The target is a DnaD domain-containing protein from the Terrabacteria group, and the sequence used may represent just one of its domains.

Target sequence: MLEKLYNMGCLDYQKLIRIFSSKLGLSLNASFILMAILDNYRLNPNINSSNLASYTGKSKSEVEESIVELLNLDYIQIQLVMKNGKSTESYRLSPFFIKCERLLSEIRNEEEENDIKAINSVLEENLKRALARQELEQISDWLSDGKTKEEILEAVDVVKKTKNAFRMASVNKELYSSQKTSQSKGNDMISSVFAQMVKN

Starting binder, a 76-residue minibinder: NKIIEKLFKLLQDSPMFYKLLFLFRIAKRKFKKSGDGKIKKAAKELKKAMKKIISNLGVSDEEKKEFKKALDYLLN

Here is the predicted structure of the unmutated complex.
């Protein structure tokens, strides 16, 4: 996924590297050289240690040390191909994109897990029992359908205050009965004002 | 060049081979500049490791011999 976006020129890989800097475990020099490779490789497949040195203003030795770090940590792979009787470096960047996709997935999973736990705790408190497996799956279904933790907890509060018996079905009904787009929010205010004027 | 191209095609999914080859090129260049015997010894071990990978290919012993000979020319 990320590699396809990169090949299309649509990926902000500098921001991606900055966001993940502590989790990538790269030295500053290796991160800088990785960005230099990414800057050039899509448009210039002939990039090598010598033109990276020229591009970055670093010595060839400094560039090579950073490339060795990237290879050892499996952020890139390298091939040598024969071109005009001379071997040239060719980089494979897939390992970097795979690691980034894994990190993004881990962050999303941690955030979702924390949200599920928070919602589960509030639901158990109001139901005065543990949730069944299907009720836990209902929480995941709400989040997958685009409901936020805040929206779900707000629906729980509404049901708690308006119903004699707290039930999961009532929470689900509340979440979907009040669903409106941001476009309709302005229209609702105008409609409400208009209805009040007509009634009186 | 034909033999080397065939070797690279057989090893296209072997990141370790190309890592060793890249390290060998670095070591050879540094040895030319410094004359350091430790660097020369490291380069020799890297070449040996590459030849061991060639030995484990699923090809004939005659082809392995040709690949090792071609590798020697490439690394020279």
């Amino acid at each position: 996924m990320l590699e396809k976006l990169y090949n299309m020129g649509c990926l902000d890989y500098q921001k991606l590297i900055r966001i993940f800097s502590s989790k990538l475990g790269l030295s500053l020099n290796a991160s800088f050289i990785l960005m230099a490779i990414l800057d050039n490789y899509r448009l210039n497949p002939n990039i090598n240690s010598s033109n990276l040195a020229s591009y970055t203003g670093k010595s060839k030795s400094e560039v090579e040390e950073s490339i060795v770090e990237l290879l050892n940590l499996d952020y890139i792979q390298i091939q040598l191909v024969m071109k005009n009787g001379k071997s040239t470096e060719s980089y494979r960047l897939s390992p970097f994109f795979i690691k980034c996709e894994r990190l993004l997935s881990e962050i999303r999973n941690e955030e979702e897990e924390n949200d599920i736990k928070a919602i589960n705790s509030v639901l158990e408190e109001n139901l005065k029992r543990a949730l069944a497996r299907q009720e836990l799956e209902q929480i995941s279904d709400w989040l997958s359908d685009g409901k936020t933790k805040e929206e779900i907890l707000e629906a729980v509060d509404v049901v708690k205050k308006t119903k004699n018996a707290f039930r999961m079905a009532s929470v689900n009904k509340e979440l979907y009965s009040s669903q409106k787009t941001s476009q309709s929010k302005g229209n609702d205010m105008i409609s409400s004002v208009f209805a009040q004027m007509v009634k009186n | 060049n034909k033999i080397i191209e065939k070797l690279f095609k057989l090893l296209q999914d072997s990141p370790m081979f190309y890592k060793l080859l890249f390290l060998f090129r670095i070591a050879k260049r540094k040895f030319k500049k410094s004359g350091d015997g430790k660097i020369k010894k490291a380069a020799k071990e890297l070449k040996k490791a590459m030849k061991k990978i060639i030995s484990n290919l699923g090809v004939s012993d005659e082809e392995k011999k040709e690949f090792k000979k071609a590798l020697d020319y490439l690394l020279n």

The site combines a helical surface, including target residues E64, I67, V68, L71 and N72, with a strand stretch from Q77 to K83. The binder lays its second helix across both, while its first helix meets L80 and M82. All structures and outcomes here are computed, not measured, and the predicted effects on binding may be mistaken. Each mutant is compared with the reference, the best design up to that point, and every substitution is in the binder.

## Mutant 1: positions 18 and 74

Y to K at position 18, with L to K at position 74, scores below the reference. Y18, in the second helix, packs against target I78 and Q79, whereas L74, in the fourth, has no steady target contact. The mutant cannot be placed confidently, so either lysine could be responsible.

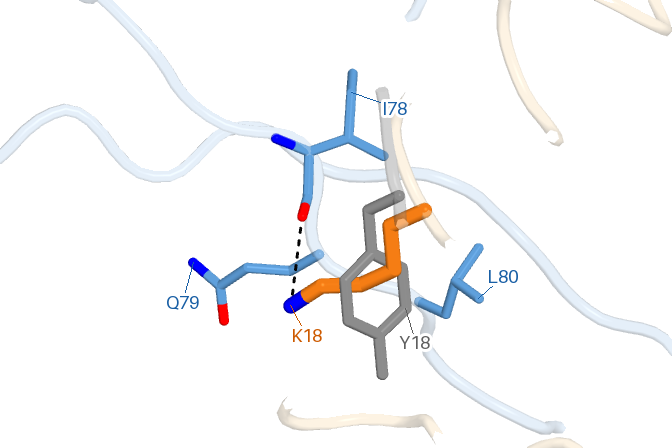
Y to K at position 18 beside target I78, Q79 and L80, with the old side chain gray, the new one orange and target residues blue. Each close-up shows one of several predicted models, with close polar atoms joined by dashes; the description keeps to bonds found in a majority of the models.

## Mutant 2: positions 19 and 26

With K to L at position 19 and I to N at position 26, the modelled interaction gets weaker. In the reference, K19 hydrogen-bonds to target N72 and I26 rests against E64. No reliable pose emerges, but leucine cannot make that bond, and asparagine offers less nonpolar surface than isoleucine.

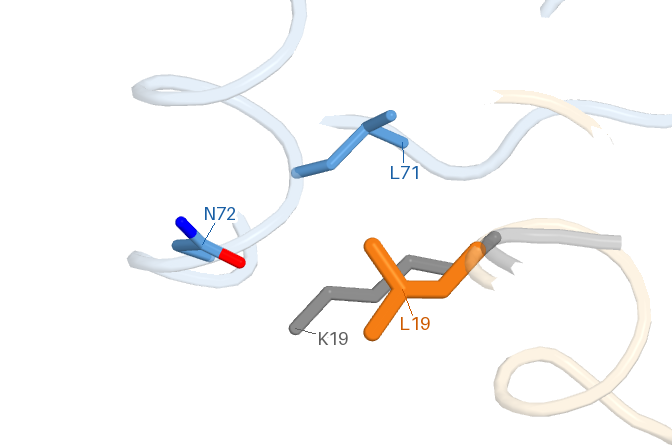
K to L at position 19, laid onto the earlier pose, near target L71 and N72.

## Mutant 3: positions 13 and 18

D to S at position 13 and Y to S at position 18 are predicted to be tolerated, with essentially no change. The loop residue D13 only grazes target R92. Although the new pose is uncertain, the result suggests that the ring of Y18 against I78 and Q79 is dispensable.

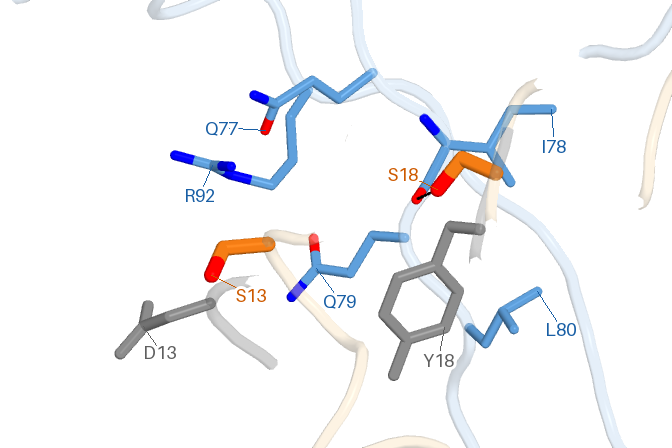
Y to S at position 18 and D to S at position 13, with target Q77 to L80 and R92.

## Mutant 4: positions 5 and 19

Computed binding goes down for E to A at position 5 with K to Y at position 19. E5, in the first helix, merely brushes target M82, so the lost lysine at N72 is the likelier cause. That remains an inference, since the mutant has no dependable pose.

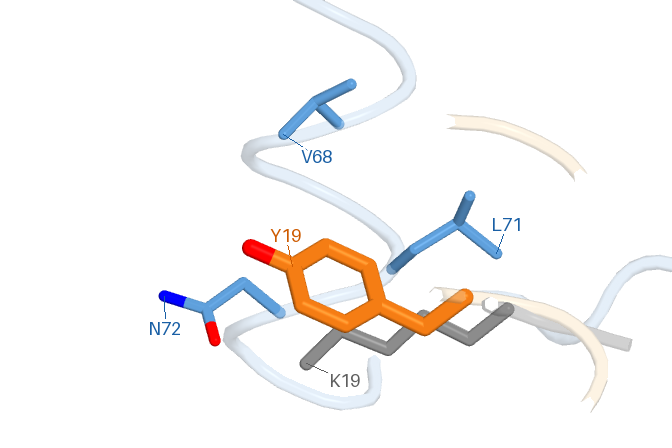
K to Y at position 19 near target V68, L71 and N72.

## Mutant 5: positions 5 and 22

E to D at position 5 combined with F to N at position 22 is predicted to be damaging. F22 lies at the centre of the interface, against target I67, V68, L71, I78 and E89. The new contacts are unresolved, but a small polar amide would probably cover this largely hydrophobic patch poorly.

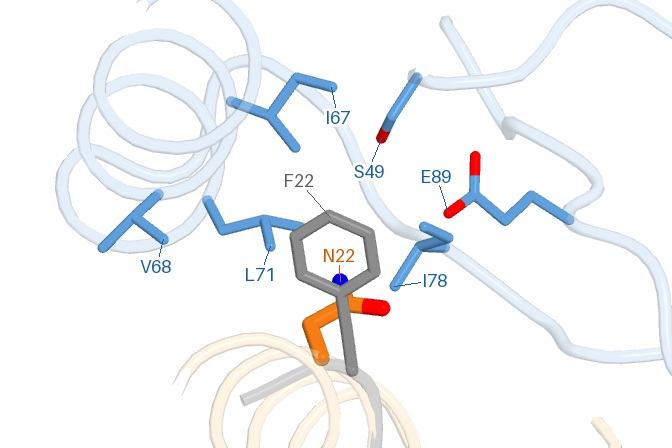
F to N at position 22, laid onto the earlier pose, among target S49, I67, V68, L71, I78 and E89.

## Mutant 6: positions 22 and 25

F to N at position 22, now with R to D at position 25, scores below the reference, again without a trustworthy pose. Besides removing the central ring, it replaces the long arginine lying against target L80 with a short acid. The asparagine is common to this mutant and the previous one, which strengthens the case for a ring at 22.

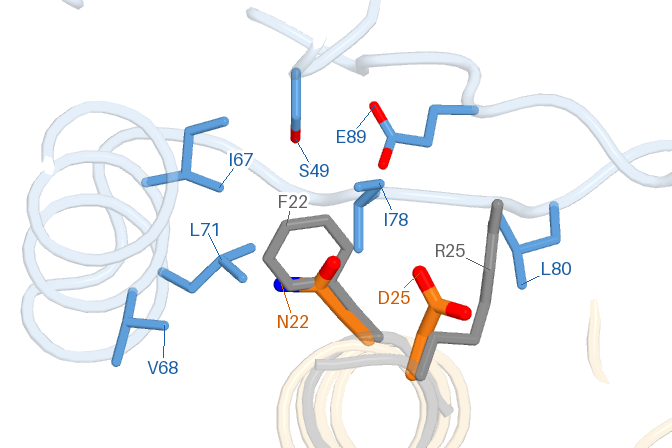
F to N at position 22 and R to D at position 25, laid onto the earlier pose, with target S49, I67, V68, L71, I78, L80 and E89.

## Mutant 7: positions 15 and 25

P to R at position 15 and R to M at position 25 leave computed binding about level. P15, early in the second helix, touches target Q77. Methionine might mimic the aliphatic stem of R25 against L80, though the pose is too uncertain to show this.

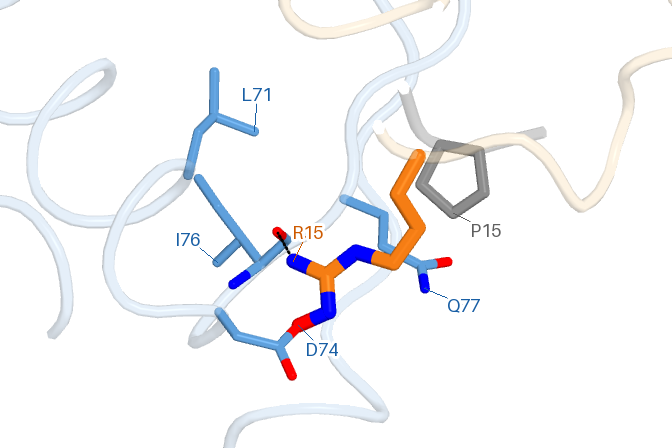
P to R at position 15 near target L71, D74, I76 and Q77.

## Mutant 8: positions 18 and 21

The modelled interaction hardly changes with Y to M at position 18 and L to V at position 21. The original residues cover target I78, Q79 and L80. Both replacements are nonpolar and may suit the same surface, but their placement is unclear.

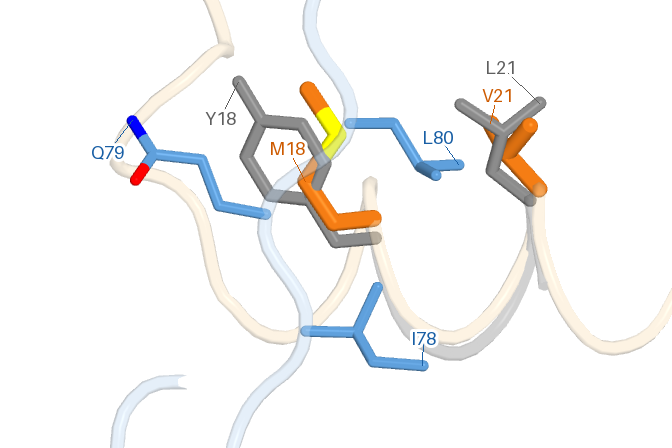
Y to M at position 18 and L to V at position 21 beside target I78, Q79 and L80.

## Mutant 9: positions 3 and 29

I to M at position 3 with R to K at position 29 scores about the same as the reference. I3 makes no lasting target contact, while R29 forms a salt bridge with target E64, close to the like charge of K60. Lysine keeps the positive charge, although no firm pose confirms that the bridge survives.

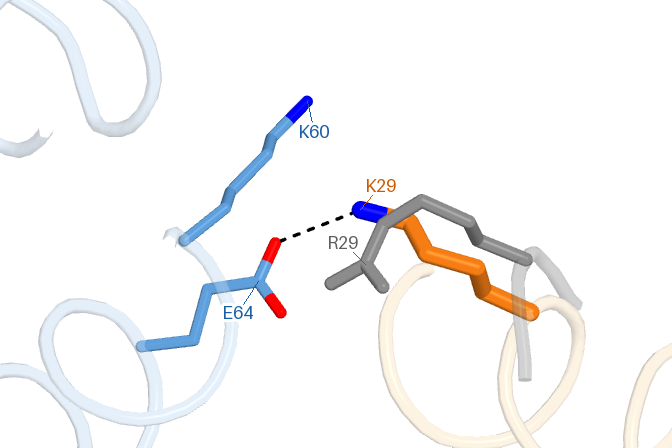
R to K at position 29 near target K60 and E64.

## Mutant 10: positions 1 and 26

N to D at position 1 and I to V at position 26 are predicted to be tolerated, with no clear change. The terminal residue still just skims target G85, and valine packs on E64 as isoleucine did. Binder K30 gains a salt bridge with target E65, without evident benefit.

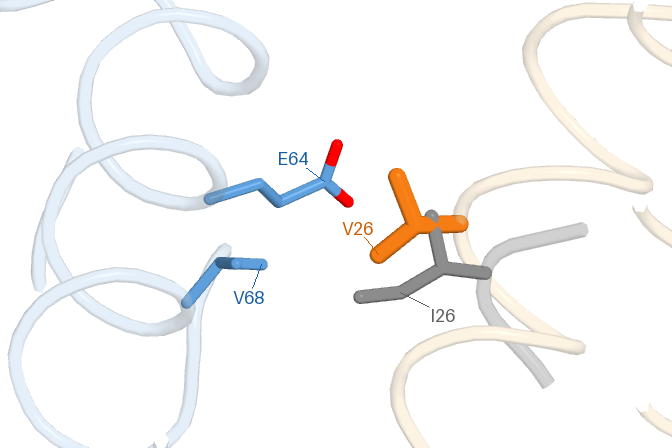
I to V at position 26 beside target E64 and V68.

## Mutant 11: positions 8 and 25

F to N at position 8 together with R to N at position 25 weakens the modelled interaction. F8, in the first helix, covers target L80 and M82, and R25 also leans on L80. The mutant finds no convincing pose, plausibly because short amides shield these nonpolar side chains poorly.

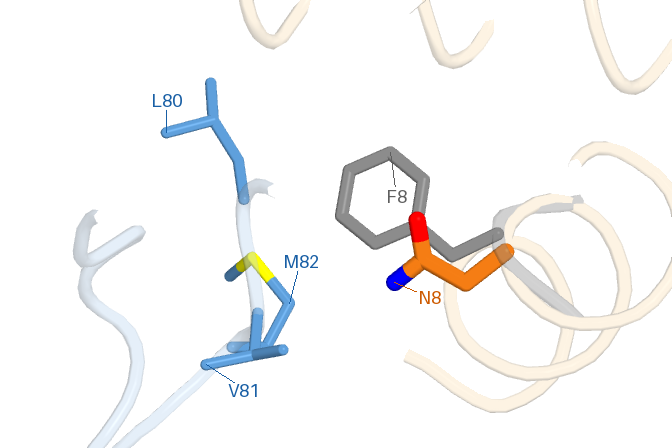
F to N at position 8, laid onto the earlier pose, near target L80, V81 and M82.

## Mutant 12: positions 4 and 26

Computed binding goes down with I to W at position 4 and I to Y at position 26. The isoleucines pack on target M82 and E64, respectively. Either large ring could crowd its neighbours, but without a secure pose this is conjecture.

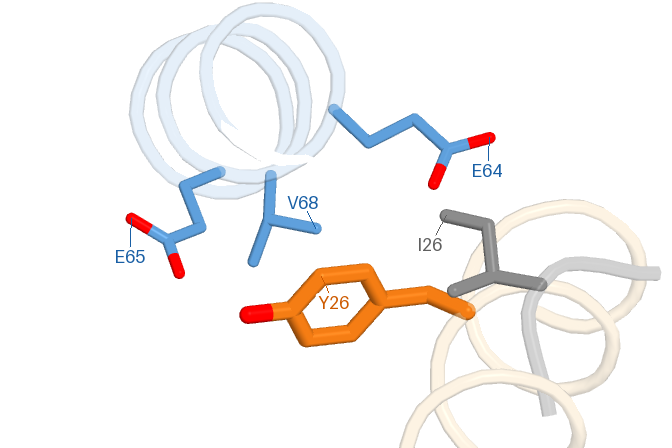
I to Y at position 26 near target E64, E65 and V68.

## Mutant 13: positions 13 and 29

D to F at position 13 paired with R to K at position 29 is predicted to be damaging, and the pose is unresolved. The same lysine, facing target E64, was tolerated in mutant 9, so suspicion falls on the phenylalanine. The faint contact of D13 with R92 does not explain the loss.

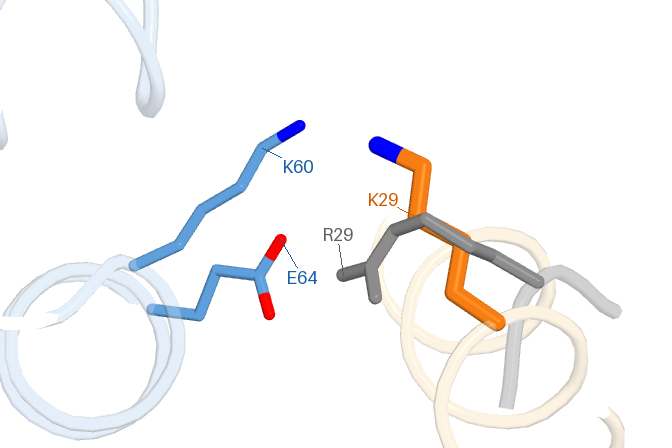
R to K at position 29 with target K60 and E64.

## Mutant 14: positions 21 and 25

For L to K at position 21 with R to L at position 25, the modelled interaction gets weaker. Both original residues pack on target L80. No well-defined pose results, but a charge at 21 may sit badly against that leucine, and L25 has less reach than arginine or methionine.

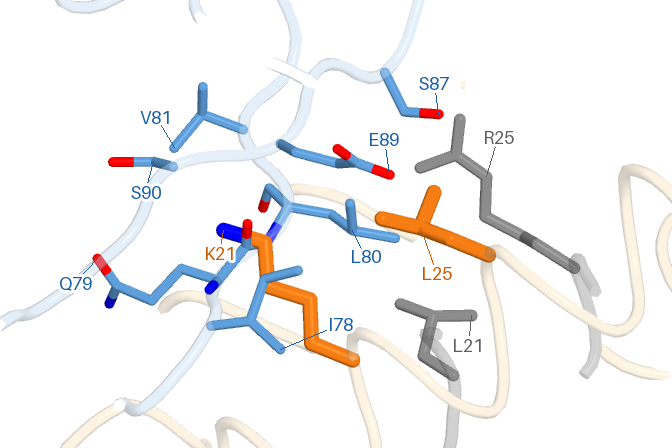
R to L at position 25 and L to K at position 21, laid onto the earlier pose, with target I78 to V81, S87, E89 and S90.

## Mutant 15: positions 12 and 18

Q to K at position 12 and Y to H at position 18 score above the reference. Where the loop residue Q12 scarcely reached target Q79, K12 makes a backbone hydrogen bond to it. H18 retains the packing on I78 and Q79, extends it to L80 and hydrogen-bonds to the L80 backbone. A compact polar ring appears to suit the strand edge, although the two substitutions cannot be credited separately. Both are carried forward in the new reference.

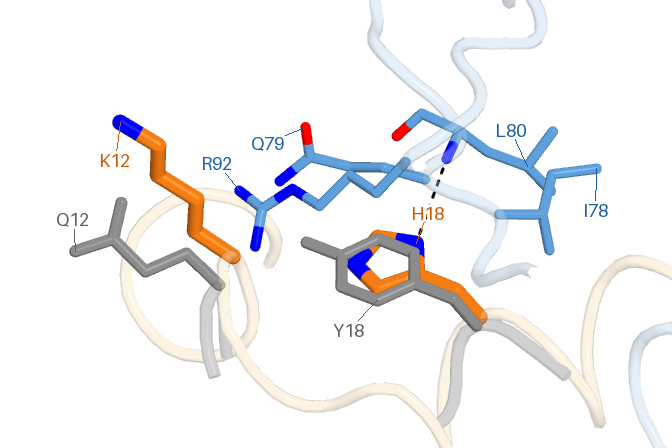
Y to H at position 18 and Q to K at position 12, with target I78, Q79, L80 and R92.

## Mutant 16: positions 22 and 23

Computed binding goes up with F to Y at position 22 and L to K at position 23. Tyrosine preserves the ring's packing on target I67, V68, L71 and I78 and adds a hydrogen bond to S49. K23 lies on V68, as leucine did, and also hydrogen-bonds to N72, a bond that binder K19 gives up. Each new side chain thus seems to keep a nonpolar contact while reaching a polar partner. The pair joins the reference.

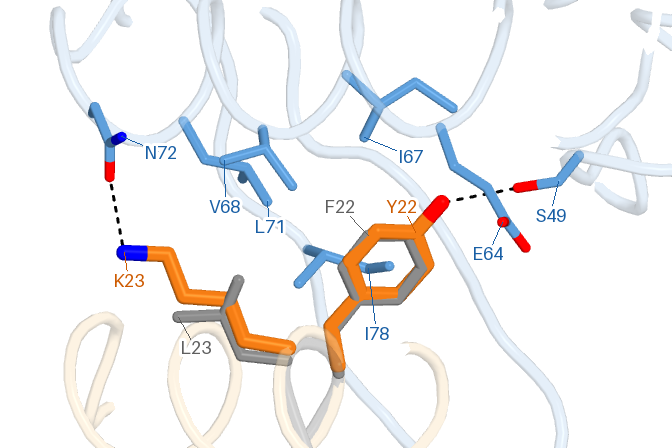
F to Y at position 22 and L to K at position 23 among target S49, E64, I67, V68, L71, N72 and I78.

## Mutant 17: positions 8 and 18

F to I at position 8 with H to W at position 18 scores far below the reference. Packing persists: I8 touches target L80 as well as the M82 that F8 covers, and W18 still meets I78, Q79 and L80. However, the hydrogen bond to the L80 backbone disappears, as do those from binder K12 to Q79 and from R25 to S87. The bulky indole may disturb the fit along the strand, though I8 could contribute. Neither substitution is kept.

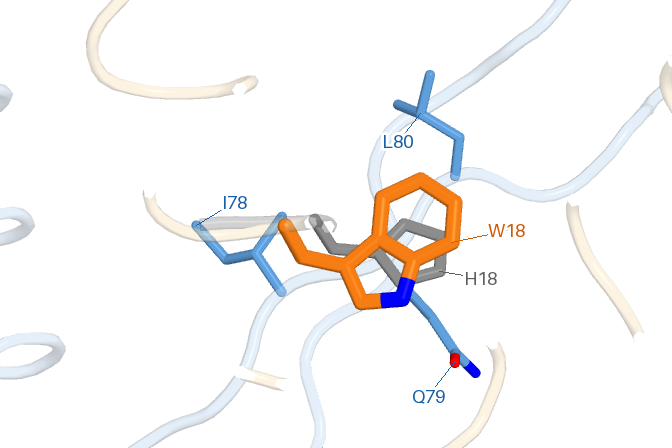
H to W at position 18 beside target I78, Q79 and L80.

## Mutant 18: positions 21 and 26

L to F at position 21 and I to V at position 26 are predicted to be advantageous, and both are retained. Phenylalanine presents a broader face to target L80 than leucine did, while V26 keeps the contact with E64 and adds V68. Valine made little difference in mutant 10, which hints at a role for F21, but the background differs and the pose shifts here, so the credit remains shared.

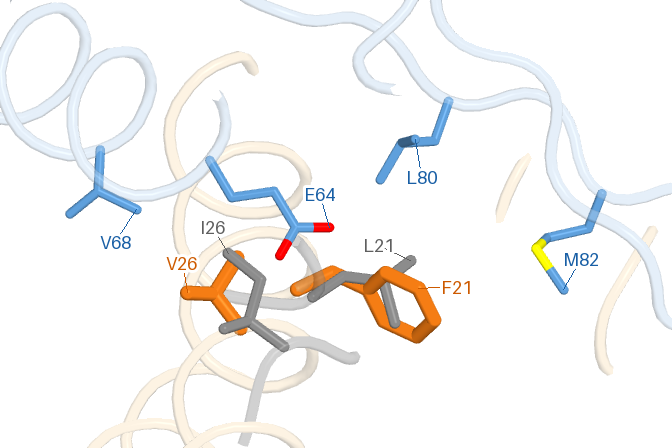
I to V at position 26 and L to F at position 21, with target E64, V68, L80 and M82.

## The resulting design

Mutant 18 is the best design overall, scoring far above the start with a confidently predicted interface. It carries K12, H18, F21, Y22, K23 and V26.

Final sequence: NKIIEKLFKLLKDSPMFHKLFYKFRVAKRKFKKSGDGKIKKAAKELKKAMKKIISNLGVSDEEKKEFKKALDYLLN

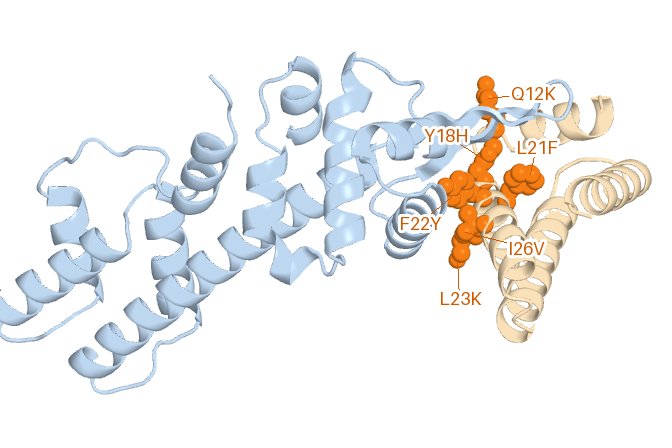
The final complex, with the target pale blue, the binder pale orange and the side chains that differ from the start as orange spheres.

The predictions favor a binder whose second helix combines nonpolar packing with well-placed hydrogen bonds. At its centre, position 22 suits an aromatic ring over target I67, V68, L71 and I78, preferably tyrosine, which also reaches S49. Along the strand, they favor histidine at 18 for the L80 backbone, together with lysine at 12 by Q79. Target L80 and M82 call for hydrophobic cover, supplied by binder F21, F8 and I4. A long side chain suits position 25, where arginine ends up bonding to S87. On the helical side, the preferred arrangement has lysines at 19 and 23, with the latter bonding to N72, a small branched residue at 26, and a positive charge at 29 facing E64.

Since the substitutions all come in pairs, the cautions are provisional. The predictions disfavor short polar residues at 8, 22, 25 and 26, lysine at 18 or 21, leucine or tyrosine at 19, leucine at 25, and large rings at 4, 13 and 26. The strongest caution concerns tryptophan at 18 with isoleucine at 8, which keeps the packing but loses hydrogen bonds to the target's strands.